Side-chain swaps in a minibinder against a DUF4224 domain-containing protein

A histidine on a β-strand formed the hub of this binding site. The starting binder paired with its backbone and surrounded it with both polar and nonpolar side chains, while a nearby arginine and a hydrophobic patch supplied much of the remaining interface. The target was a DUF4224 domain-containing protein from unclassified Betaproteobacteria, and the binder was a minibinder of 73 residues.

Target sequence, which may be one domain of the protein: MPSHRWRSISEEQLARMVAQGGYMGAGSALQRARILKKGGHHPAVFHNRLDGFMVLDEDDPAQKKRVVELRRGPKPPSRR

Starting binder sequence: QFWFPIPMEALEDPENEEAMDELLDYFRREVFTERSVRSAIELLRRLPKQTPRIREAIRELEERLRRVRRAAQ

All the structures and binding effects described here were predicted by computation, and none was measured. Each candidate carried one swap in the binder and was compared with the reference, meaning the best design up to that point. The starting design was the first reference.

1. The first candidate carried S36T, in the binder's third helix. The serine lay against target R49, L50 and D51, with a hydrogen bond to the R49 backbone and a backbone-to-backbone bond with D51. Predicted affinity decreased, and the swap was dropped. Threonine kept the R49 bond and reached target H47, but the D51 bond disappeared, as did the one between binder S39 and target H47. The extra methyl group probably crowded a closely fitted polar network.

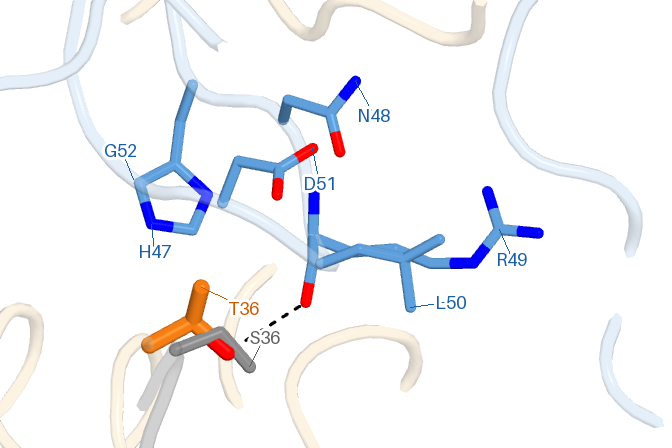
S36T near target H47, R49, L50 and D51, with the old side chain in gray, the new one in orange and target residues in blue. Here and below, any dashes link polar atoms that lie close in one sampled model; the text follows the consensus of the predictions, so the two can differ.

2. I6T changed the loop residue just after the binder's strand. The isoleucine shared a backbone hydrogen bond with target V45 and nestled among V45, F46, H47 and F53. The calculation strongly disfavored this candidate, and I6 stayed. The variant could not be placed reliably on the target, so its contacts were unknown. A plausible cause was the hydroxyl group, which is costly to bury in mostly nonpolar surroundings.

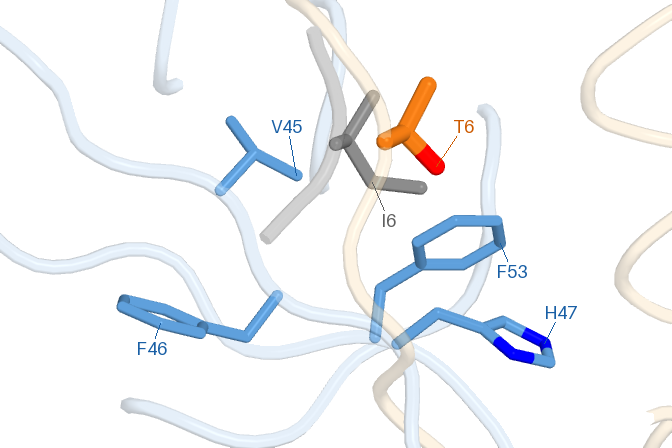
I6T laid onto the reference pose, with target V45, F46, H47 and F53.

3. S36K put a long, positively charged side chain in place of the serine beside target R49, L50 and D51. It came out far behind in the prediction and was discarded. Lysine still touched those residues and bonded to the R49 backbone but, like threonine, lost the backbone bond with D51. Limited room could explain both results, and a positive charge near target R49 may have added to the penalty.

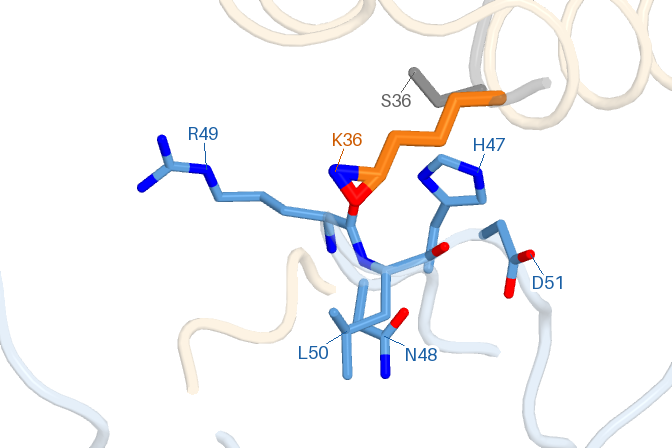
S36K beside the target segment from H47 to D51.

4. In the first helix, L11F replaced a leucine that rested on target L30. Predicted affinity fell sharply, leaving the reference unchanged. No trustworthy bound arrangement emerged, so there were no new contacts to inspect. Both side chains are hydrophobic, which suggested that the trouble lay in the size or flat shape of the ring.

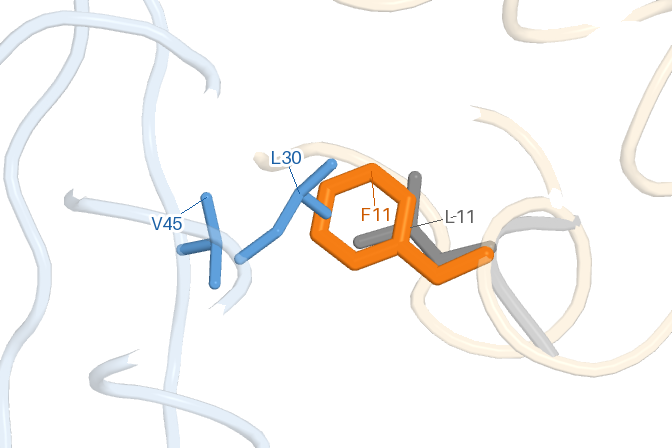
L11F superimposed on the reference pose, with target L30 and V45.

5. M8F, a turn earlier in the same helix, exchanged a methionine in contact with target V45 for phenylalanine. The swap was predicted to be highly deleterious and was not kept. Here too, the binder's placement was too uncertain to interpret. Methionine can bend to follow an uneven surface, and a rigid ring may have been unable to fit the same space.

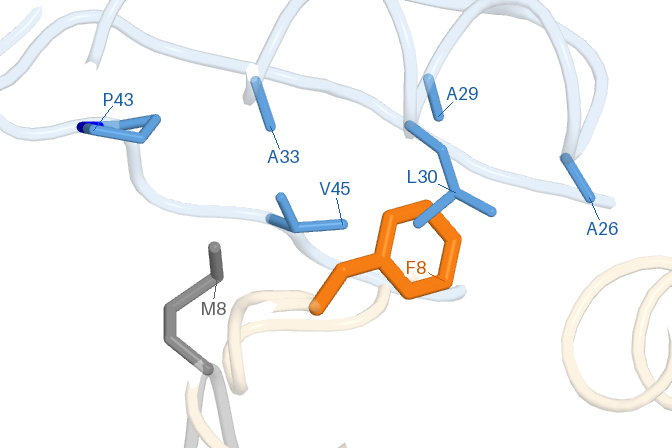
M8F laid onto the reference pose, among target residues including L30, A33, P43 and V45.

6. E56R reversed a charge in the fourth helix, where the glutamate had no lasting contact with the target. The prediction was neutral, and the reference stood. Arginine found no steady partner either, so the position was probably too far from the interface for its charge to matter.

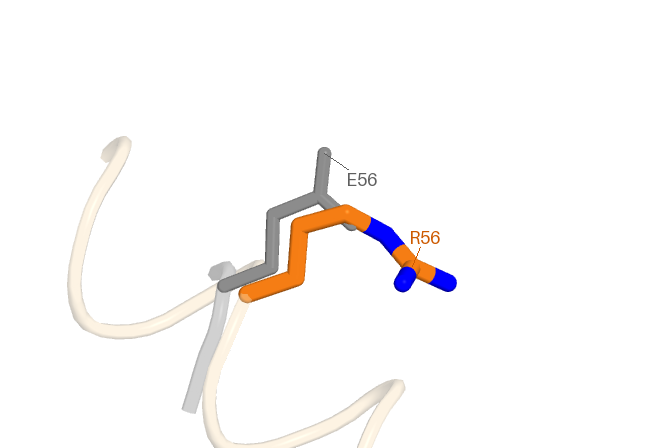
E56R, with no target residue close enough to be drawn.

7. F32D introduced an acid into the loop between the second and third helices, replacing a phenylalanine that only grazed target R49. Predicted affinity increased, and this candidate became the reference. The aspartate formed a salt bridge with R49, and elsewhere the backbone of binder F2 gained a hydrogen bond to target N48. The likely benefit came from trading a little-used hydrophobic ring for a charge complementary to the arginine.

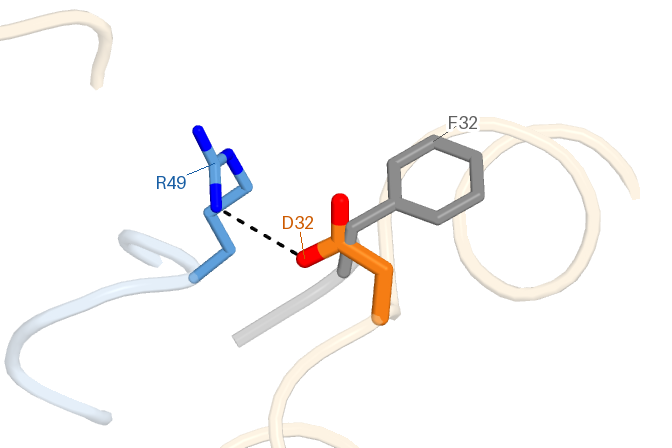
F32D next to target R49.

8. L43M altered a leucine in the third helix that sat against the hydrophobic patch of target A26, L30 and F53. The candidate fell far behind the F32D reference in the prediction and was set aside. Methionine held on to L30 and F53 but no longer met A26. Branched leucine may have filled the patch better, and methionine has more flexibility to lose on binding, although the contact change was small for so large an effect.

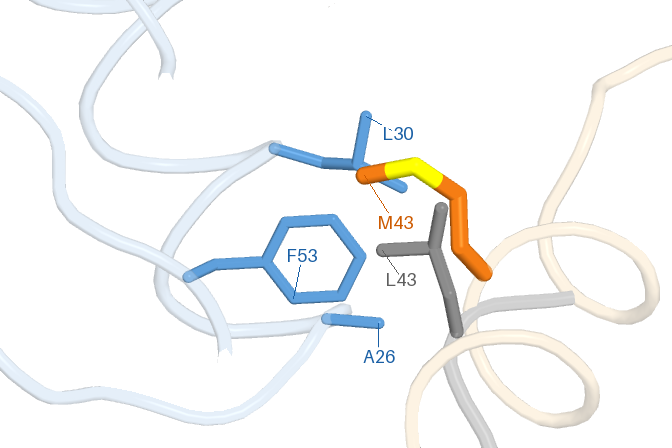
L43M facing target A26, L30 and F53.

9. Near the binder's amino terminus, F2Y added a hydroxyl to a residue whose backbone bonded to target N48 in the reference. Predicted affinity was essentially unchanged, so phenylalanine remained. The tyrosine leaned on target P74, and the N48 bond was absent. The new contact may have offset the lost one, or neither may have contributed much.

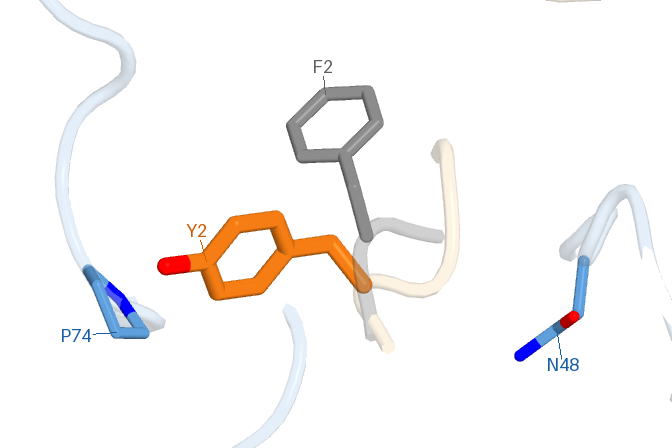
F2Y with target N48 and P74.

10. R46L removed a positive charge from the third helix, where the arginine lay along target G27 and L30. The calculation showed no real preference, and the swap was not adopted. Leucine touched target A26 and L30. Since the arginine had made no salt bridge with the target, it probably served mainly as a packing surface, which leucine could also provide.

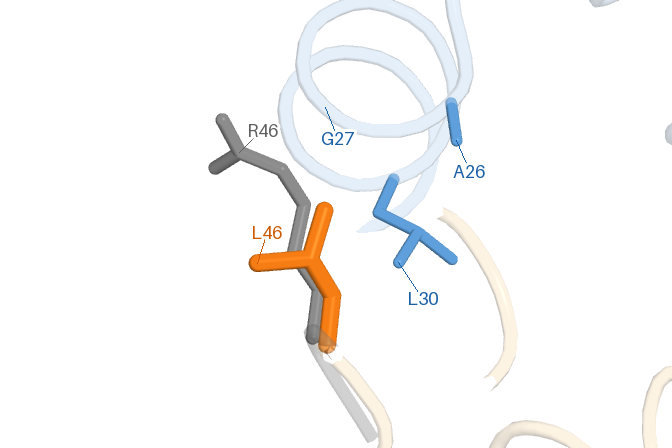
R46L near target A26, G27 and L30.

11. T33A shortened the loop residue next to binder D32. In the reference, this threonine was hydrogen-bonded to the backbone of target R49. The swap was predicted to be beneficial, and the design carrying both F32D and T33A became the reference. Alanine settled against target L50, and binder W3 reached target F53. Binder F2 gave up its bond to target N48 for backbone pairing and side-chain contact with R49. The salt bridge from binder D32 to R49 also disappeared, so that bridge was evidently not required for a favorable prediction. The smaller residue may have allowed the interface to reseat, with the gain arising partly at the binder's strand.

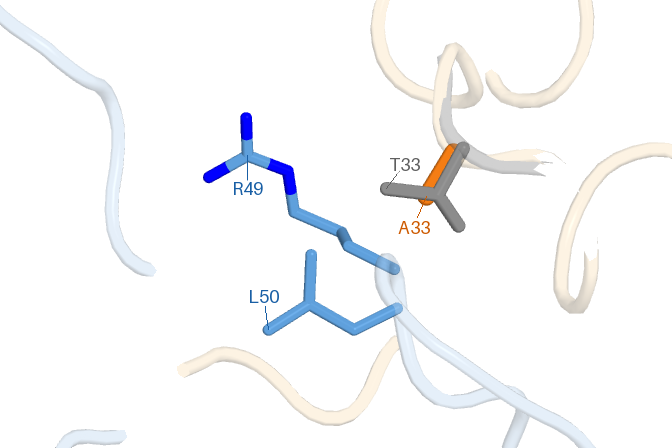
T33A with target R49 and L50, the previous binder laid onto the new pose.

12. S36Q placed a neutral amide at the serine that still bonded to the backbone of target R49 and touched R49, L50 and D51. A large decrease in predicted affinity followed, and serine was retained. Glutamine bonded to the backbones of target N48 and R49 and lay against H47 and R49, away from L50 and D51. Binder F2 picked up target K75 but lost its backbone pairing with R49, while binder W3 and F27 parted from target F53 and H47, respectively. Taken with threonine and lysine, this pointed to size as the shared problem: even an uncharged residue with an added hydrogen bond seemed to push its neighbors out of place.

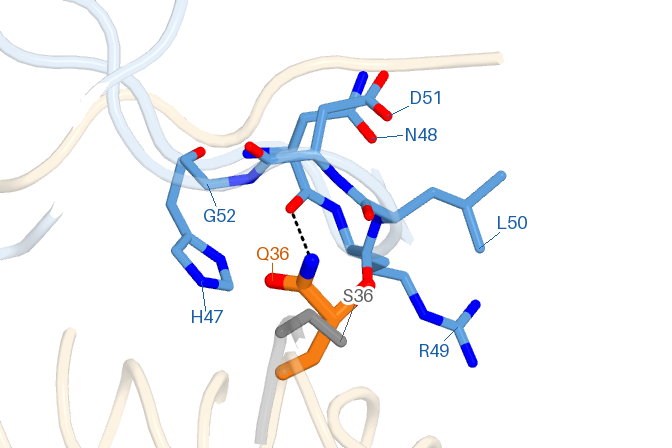
S36Q beside the target segment from H47 to G52.

13. F4L lay in the binder's strand, at a residue whose only steady link to the target was a backbone-to-backbone hydrogen bond with H47. It was heavily disfavored by the calculation and went no further. Leucine preserved that bond, and the only contact lost was the packing of binder F2 against target R49. The contacts did not explain so large a drop. One possibility was that the ring helped hold the binder's amino-terminal segment in shape.

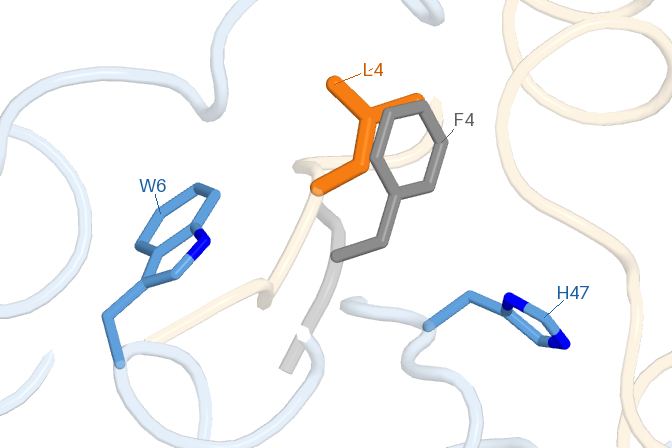
F4L with target W6 and H47.

14. F27Y added a hydroxyl to a ring in the second helix that touched target H47. This candidate came out behind in the prediction, so F27 stayed. Tyrosine kept the contact and hydrogen-bonded to H47, and binder S36 gained bonds to H47 and the target N48 backbone. In exchange, binder Y26 lost its bond to H47, binder V31 lost contact with it, and binder S39 let go of the target D51 backbone. A histidine ring has only two nitrogens for hydrogen bonding, so the new hydroxyl probably competed with partners already in place.

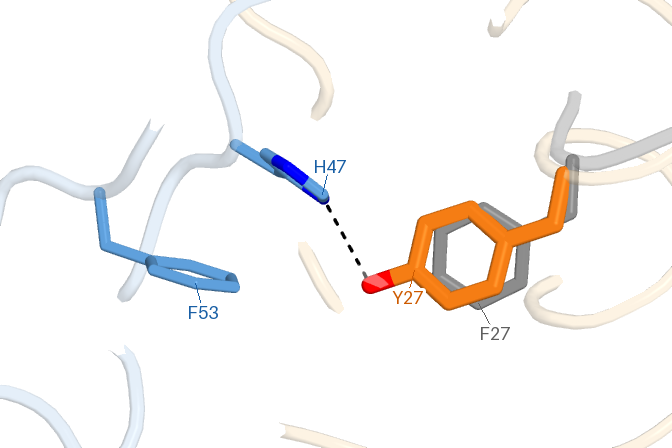
F27Y near target H47 and F53.

15. F2Y came up again, now in a reference where the phenylalanine paired its backbone with target R49 and rested against that residue. The swap was predicted to be neutral and was left out. Tyrosine reproduced both interactions, although binder W3 slipped off target F53 and the backbone of binder E30 lost a hydrogen bond to R49. In both backgrounds, the position appeared indifferent to the added hydroxyl.

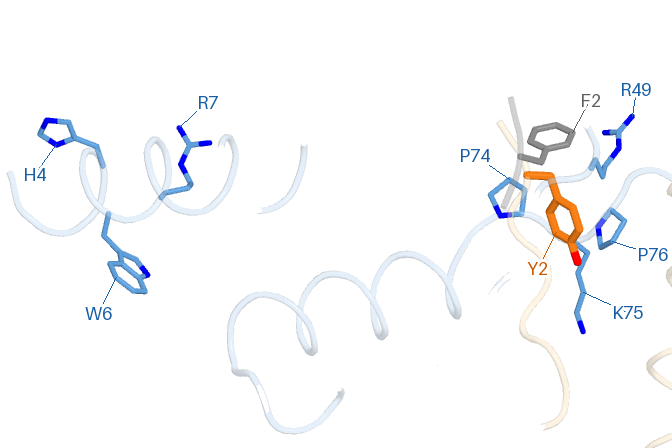
F2Y among target residues including W6, R7, R49 and P74.

16. I6V trimmed one carbon from the isoleucine that bonded to the backbone of target V45 and contacted V45, F46, H47 and F53. Predicted affinity held about level, and the reference was kept. Valine maintained the backbone bond and the contacts with V45 and F46 but fell short of H47 and F53, while binder L11 gained contact with V45. Valine and threonine are nearly the same shape, so the contrast with I6T suggested that nonpolar character mattered more here than reach.

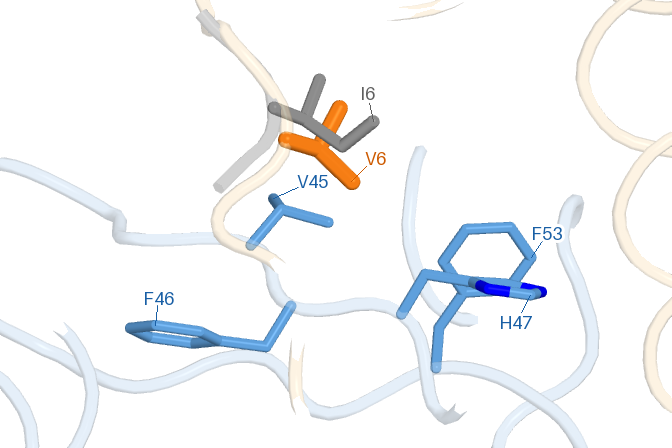
I6V with target V45, F46, H47 and F53.

17. Q1D put an acid at the binder's amino terminus, where the glutamine touched target L50. The candidate drew roughly even with the reference in the prediction and did not replace it. The aspartate's backbone formed a hydrogen bond to target R49, while the L50 contact and the bond from the binder E30 backbone to R49 were lost. No new salt bridge appeared, and the small gains and losses probably cancelled.

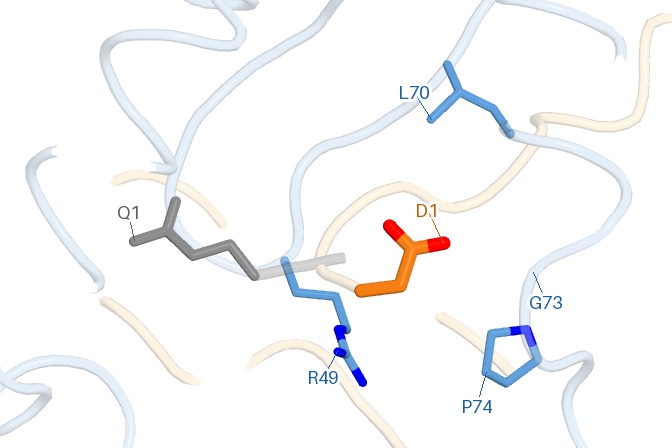
Q1D with target R49, L70, G73 and P74, the previous binder laid onto the new pose.

The best design overall carried F32D and T33A. It came out far ahead of the starting design in the prediction, and its interface was modelled with confidence.

Final binder sequence: QFWFPIPMEALEDPENEEAMDELLDYFRREVDAERSVRSAIELLRRLPKQTPRIREAIRELEERLRRVRRAAQ

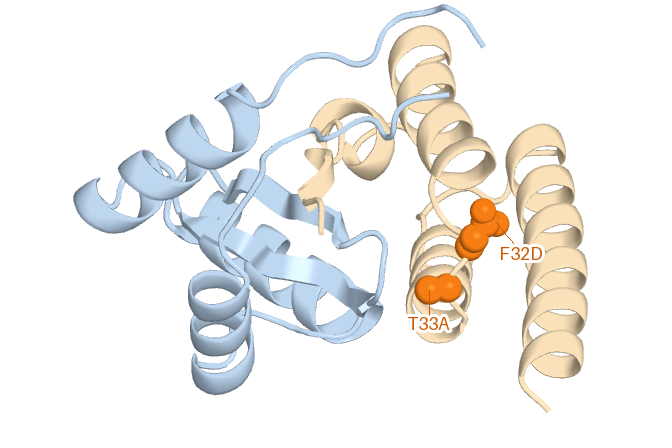
The whole final complex, with the target in pale blue, the binder in pale orange and the side chains changed by F32D and T33A as orange spheres.

Against this target, the predictions favored a binder that paired its backbone with target R49, H47 and V45, through binder positions 2, 4 and 6. Position 2 accepted phenylalanine or tyrosine, position 4 preferred phenylalanine to leucine, and position 6 accepted isoleucine or valine but not polar threonine. Binder W3 spread across a surface that included target F46, F53, M54 and L70, though it was never varied. Against the hydrophobic face formed by target A26, L30, V45 and F53, the calculation favored binder M8, L11 and L43, and hydrophobic replacements of a different shape fared poorly. Binder position 46 took either arginine or leucine.

Around target H47 and the R49 to D51 loop, the favored arrangement had a small serine at binder position 36 and phenylalanine at 27, with binder Y26 and S39 supplying the histidine's hydrogen bonds. Binder E12, E30 and R35 formed modelled salt bridges with target K37, R49 and D51, whose individual value was not tested. The predicted gains came from the binder loop facing R49 and L50, with aspartate at 32 and alanine at 33. The changes to avoid, according to the predictions, were added bulk at 36, phenylalanine at 8 or 11, methionine at 43, polarity at 6, loss of the ring at 4, and an extra hydroxyl competing for the target's histidine.